# Reading a minibinder's interface with a calponin-homology domain

The target is a calponin-homology (CH) domain-containing protein from Rhabditida, possibly a single domain of it. Its site is mostly helical, mixing nonpolar and charged side chains.

Target sequence: MAARTNMFKQMDRVNSSTSPRLMNPNSIKDALLRWVQSRIQGYPNVNVTNFSSSWADGMAFCALIHRFAPDAFDFNKLDAKNRRQNFELAFRVAEEHGICPLLEVDDMILMGDRPDWKCVFTYVQCFYKQFRDHP

Starting 69-residue minibinder: SLDEELAEVNRLIDSGQLEEASERLWKAQEAFGKRGETSEEYTEEEADYIRKRFVRIYKKLRKRERARQ

The binder engages through its helices 2 and 3. Substitutions are always in the binder, and target residues are marked as such. All structures and outcomes come from computer prediction, with nothing measured in a lab.

## E to K at position 37, D to Q at position 48

Is this variant predicted to bind more tightly than the starting design?

Result: No; predicted binding is weaker. E37 in helix 2 and D48 in helix 3 form salt bridges with target R132 and K129, respectively. K37 and Q48 keep some packing but lose both bridges, plausibly the cost of removing acids beside basic residues. The start remains the running best.

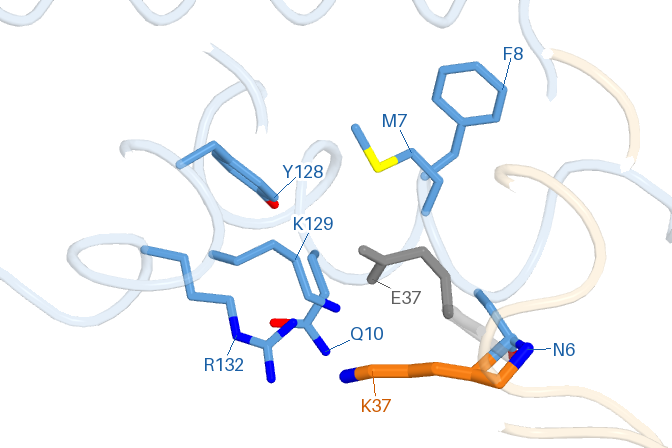
E to K at position 37 near target N6, F8 and R132, with the old side chain gray, the new orange and target residues blue. Throughout, dashed lines are the polar contacts of just the one model drawn; a bond that most other predictions lack is treated as absent in the text.

## Y to E at position 49, R to A at position 66

Do these substitutions make the modelled binder stickier?

Result: Yes, much stickier in the model, and both carry forward. Neither Y49 nor E49 holds a steady contact, and A66 gives up the arginine's faint touch on target L110. Q29 gains packing against target F121, but these small changes hardly explain the improvement.

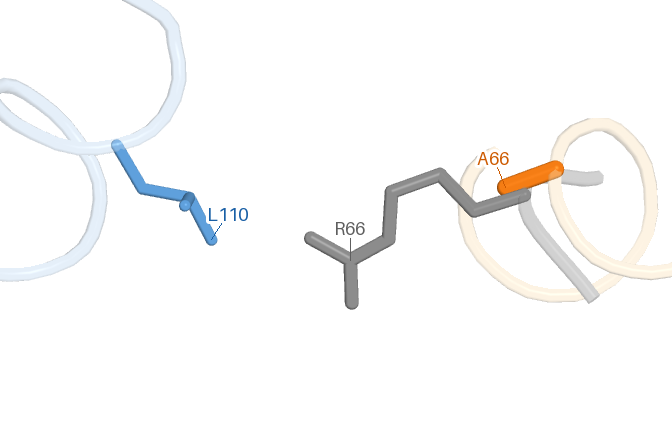
R to A at position 66 beside target L110.

## E to G at position 37, V to Y at position 55

Is this variant worth synthesizing for tighter binding?

Result: No, it is predicted to bind far worse. Position 37 has no steady contact before or after, though glycine can destabilize helices. V55 rests on target L102 and T122; the larger tyrosine reaches target L103, C119 and D107 while leaving target T122. The pose shifts and D48 and R51 lose packing, suggesting crowding.

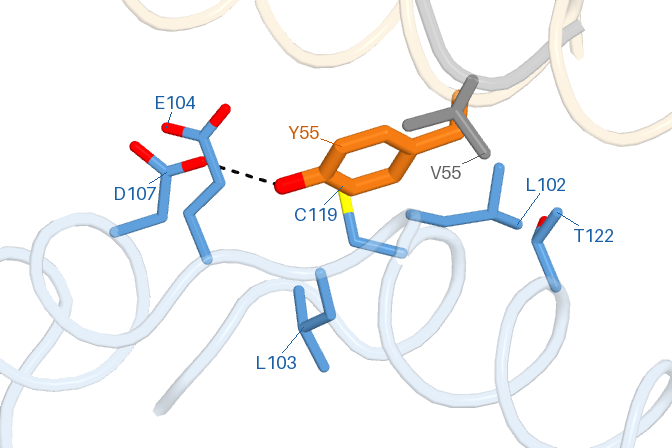
V to Y at position 55 among target L102, D107, C119 and T122.

## Q to L at position 29, R to K at position 51, Y to F at position 58

How does predicted binding shift, if at all?

Result: It shifts sharply downward. L29 stays against target F121 but cannot keep glutamine's hydrogen bond to target T122. K51 retains arginine's packing, yet brings its positive charge near target K129, a possible repulsion. F58 preserves tyrosine's contacts. The binder moves, and R62 loses its salt bridge to target D116.

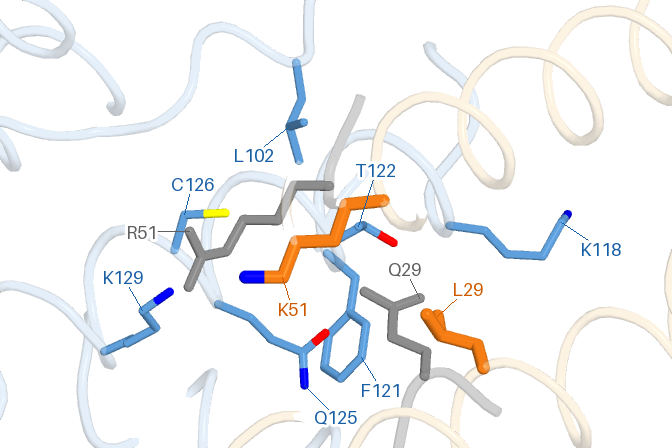
R to K at position 51 and Q to L at position 29, with target L102, F121, T122 and K129.

## G to Q at position 33, D to E at position 48, K to A at position 59

Is the predicted effect on affinity enhancing, neutral or detrimental?

Result: Detrimental. Q33 hydrogen-bonds to target Q125, which glycine only grazes, and E48 still meets target C100. However, A59 gives up lysine's salt bridge to target D107. That loss, with a shifted pose that costs Q29 and E30 their packing, may outweigh the new bond.

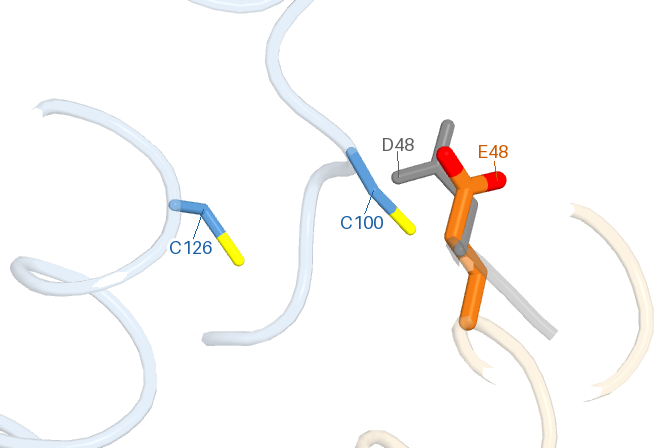
D to E at position 48 near target C100 and C126.

## S to Y at position 22, K to F at position 52, Y to E at position 58

Is this variant predicted to bind more tightly than the running best?

Result: No; predicted binding is far weaker, with no reliable placement to inspect. Beforehand, S22 brushes target K118, K52 lies against target C100 and L102, and Y58 covers target K118 and C119. Trading that ring for an acid could remove useful packing, but the substitutions cannot be separated.

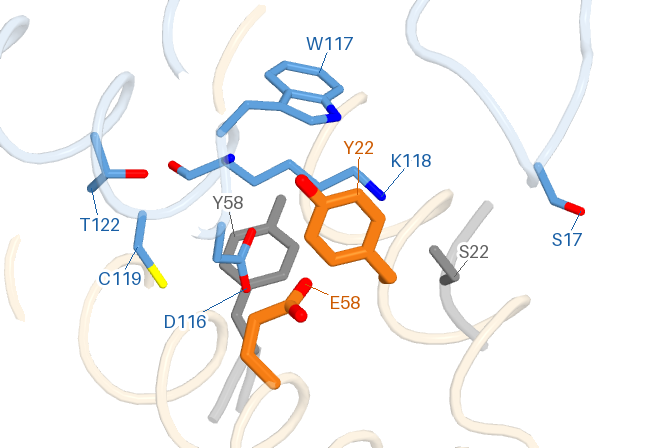
Y to E at position 58 and S to Y at position 22, overlaid on the earlier pose near target K118 and C119.

## K to Q at position 27, Y to D at position 58

Do these substitutions make the modelled binder stickier?

Result: No, much less sticky in the model. Position 27 has no steady contact either way. D58 gains a salt bridge to target K118 but leaves target C119 and sits near the negative target D116, whose bridge with R62 disappears. Charge appears a poor replacement for the ring.

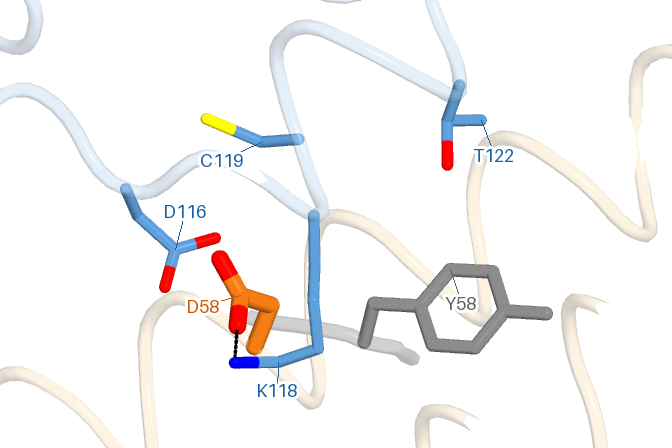
Y to D at position 58 near target D116, K118 and C119.

## Q to L at position 29, E to K at position 40, R to M at position 62

Is this variant worth synthesizing for tighter binding?

Result: No, it is expected to bind far worse. L29 again drops the hydrogen bond to target T122, while loop position 40 stays out of steady contact. Neutral M62 keeps arginine's packing on target M111 but loses the salt bridge to target D116, possibly contributing to the shifted pose.

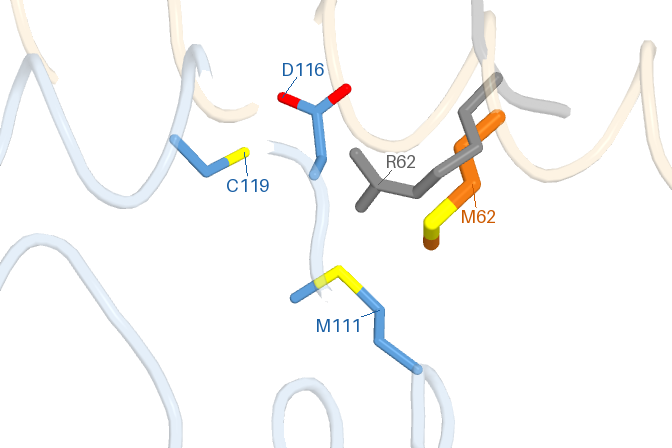
R to M at position 62 beside target M111 and D116.

## D to V at position 48, Y to F at position 58

How does predicted binding shift, if at all?

Result: It falls steeply, and the model cannot place the binder confidently. D48 had rested on target C100, and Y58 on target K118 and C119. Branched valine may suit helix 3 poorly there, while phenylalanine removes only a hydroxyl, but the cause is unresolved.

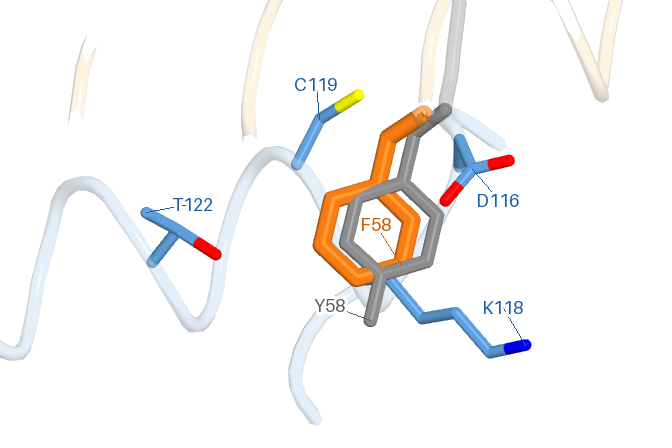
Y to F at position 58 near target K118 and C119.

## E to D at position 37, V to N at position 55

Is the predicted effect on affinity enhancing, neutral or detrimental?

Result: Strongly detrimental, leaving no dependable pose. E37 has no steady contact in the running best, whereas V55 packs against target L102 and T122. Polar asparagine plausibly fits that largely nonpolar patch badly, though the shortened acid may contribute.

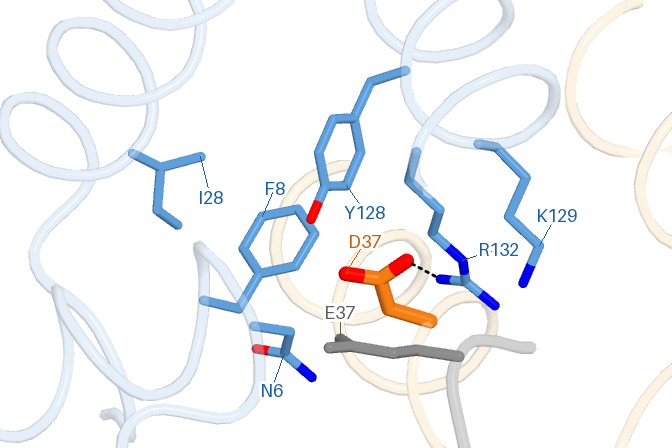
E to D at position 37 near target F8, Y128 and R132.

## E to W at position 19, Y to F at position 58

Is this variant predicted to bind more tightly than the running best?

Result: No; predicted binding is far weaker and the placement uncertain. E19 in helix 2 has no steady target contact to lose, and F58 keeps an aromatic ring at the position facing target K118 and C119. The contacts offer no explanation.

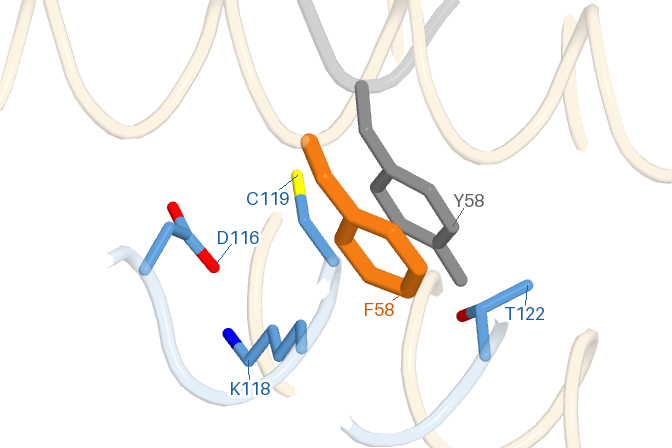
Y to F at position 58 with target D116, K118, C119 and T122.

## E to D at position 40, K to E at position 52, Y to R at position 58

Do these substitutions make the modelled binder stickier?

Result: No, much less sticky in the model, which finds no trustworthy arrangement. E40 has no steady contact, but the other substitutions reverse a charge beside target C100 and L102 and replace the ring beside target K118 with a like charge. Either could disrupt packing.

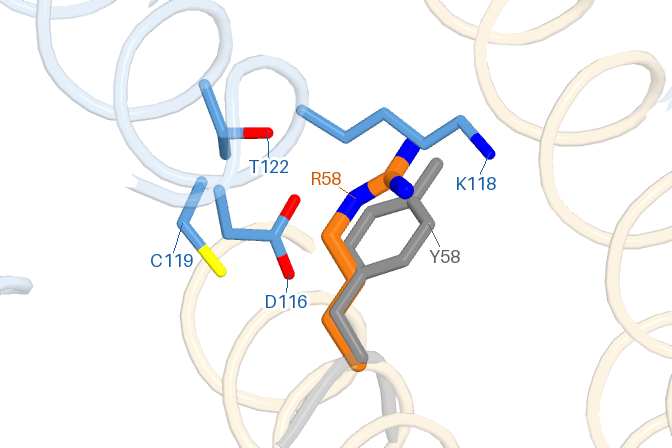
Y to R at position 58, overlaid on the earlier pose near target D116 and K118.

## G to V at position 33, K to R at position 34, Y to F at position 58

Is this variant worth synthesizing for tighter binding?

Result: Yes, likely worth it: predicted binding improves, and all three carry forward. Where glycine only skims target Q125, V33 packs against target I28, F121 and Q125. K34 has no steady contact, but R34 reaches target F8 and I28 and hydrogen-bonds to the backbone of target N26. E37 gains bonds to target Y128 and R132. F58 matches tyrosine's contacts, so the benefit plausibly comes from helix 2.

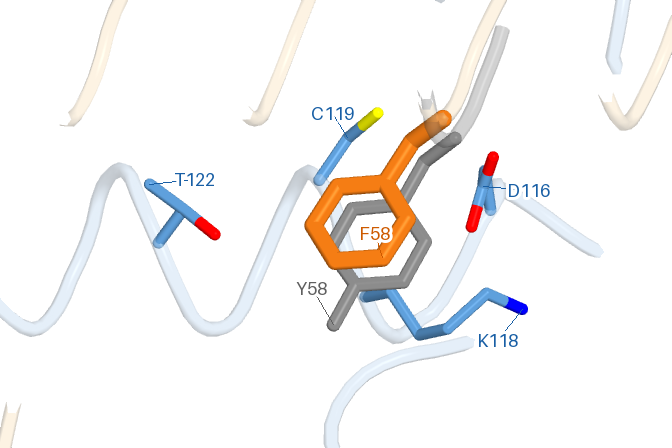
Y to F at position 58 beside target K118 and C119.

## T to D at position 38, A to K at position 47

How does predicted binding shift, if at all?

Result: It shifts far downward. Neither position holds a steady target contact before or after. Yet the pose moves: W26 and V33 leave target I28, and R34 loses its hydrogen bond to target N26. The new charges may act indirectly, through the binder's own fold.

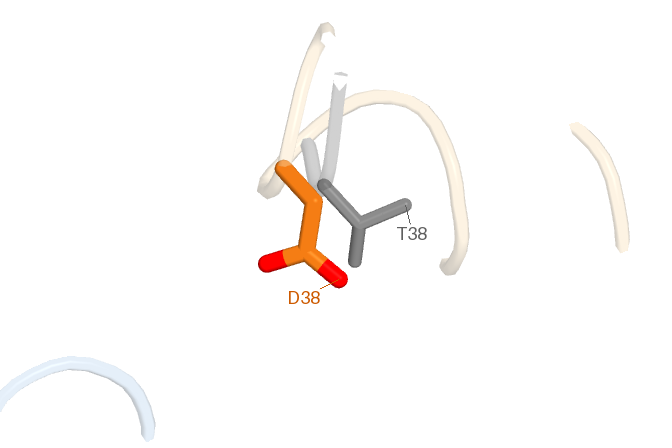
T to D at position 38, with no target residue close enough to draw.

## A to K at position 47, R to K at position 51

Is the predicted effect on affinity enhancing, neutral or detrimental?

Result: Strongly detrimental, with no confidently docked structure. A47 lacks steady contacts, while R51 lies across target L102 and T122. Lysine keeps arginine's charge but lacks its broad, flat tip, which may matter. Both substitutions also appear in earlier setbacks, and neither is tested alone.

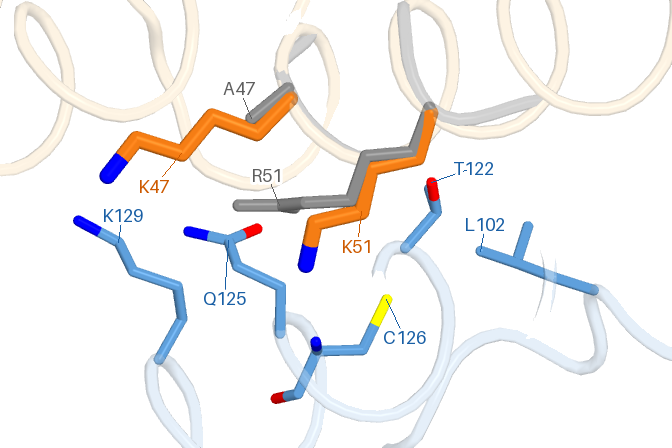
R to K at position 51 and A to K at position 47, overlaid on the earlier pose near target L102, T122 and K129.

## R to Y at position 35, E to D at position 37

Is this variant predicted to bind more tightly than the running best?

Result: No; predicted binding is weaker. Y35 adds only a glancing contact with target P20. In the running best, E37 hydrogen-bonds to target M7's backbone and target Y128, packs against target F8 and forms a salt bridge with target R132. D37 trades all this for packing and a bridge with target K129, suggesting that glutamate's extra reach matters.

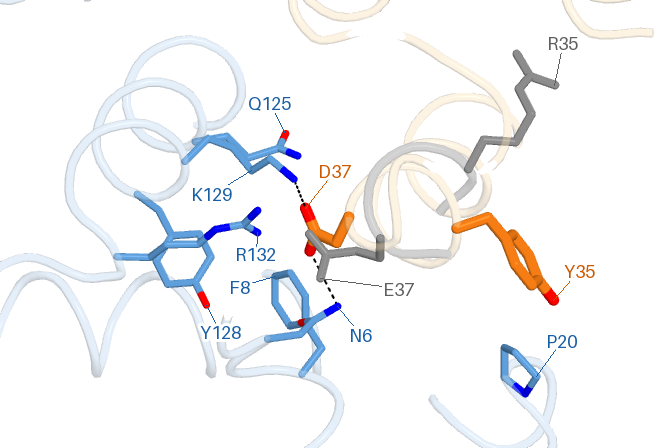
E to D at position 37 and R to Y at position 35, with target P20, Y128, K129 and R132.

## S to D at position 22, Q to L at position 29

Do these substitutions make the modelled binder stickier?

Result: Yes, stickier in the model, and both are kept. S22 has no steady contact, whereas D22 forms a salt bridge with target K118. L29 exchanges the hydrogen bond to target T122 for nonpolar packing on target F121. Leucine here also appears in two much weaker variants, so its value may depend on its neighbors, or D22 may supply the gain.

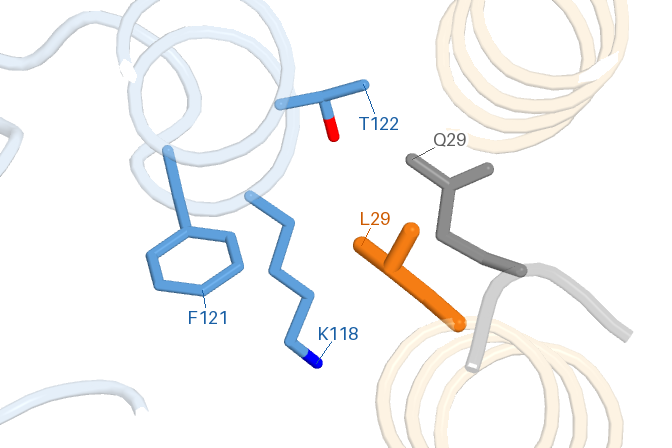
Q to L at position 29 with target K118, F121 and T122.

## What this target wants from a binder

The last variant is the overall best, predicted to bind far better than the start through a confidently modelled interface. It carries D22, L29, V33, R34, E49, F58 and A66.

Final sequence: SLDEELAEVNRLIDSGQLEEADERLWKALEAFVRRGETSEEYTEEEADEIRKRFVRIFKKLRKREAARQ

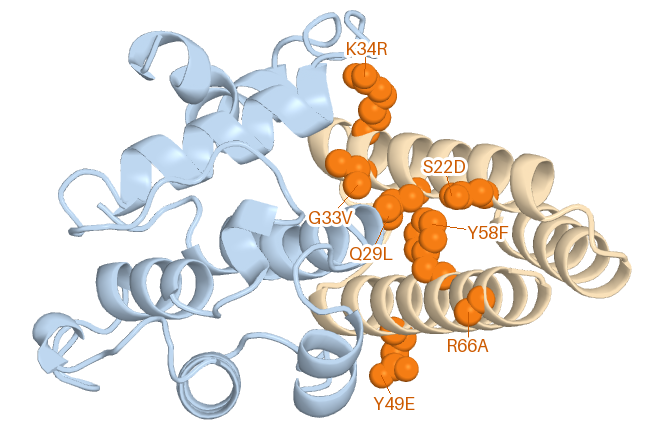
The final complex, with the target pale blue, the binder pale orange and side chains differing from the start as orange spheres.

On helix 2, the predictions favor a nonpolar face: W26 against target I28, W117, K118 and F121, L29 against target F121, and V33 against target I28 and Q125. Around it, D22 pairs with target K118, R34 hydrogen-bonds to the backbone of target N24 and P25, and E37 rests on target Y128.

On helix 3, they favor compact, nonpolar V55 and long R51 over target L102 and T122, D48 and K52 beside target C100, and an aromatic ring at 58 against target K118 and C119. Basic K59 and R62 complement target D107 and D116.

The predictions disfavor variants with charge at 58, bulky or polar residues at 55, lysine at 47 or 51, or neutral residues at 59 or 62, and those replacing E37 or D48. Every variant combines substitutions, so these preferences remain inferences.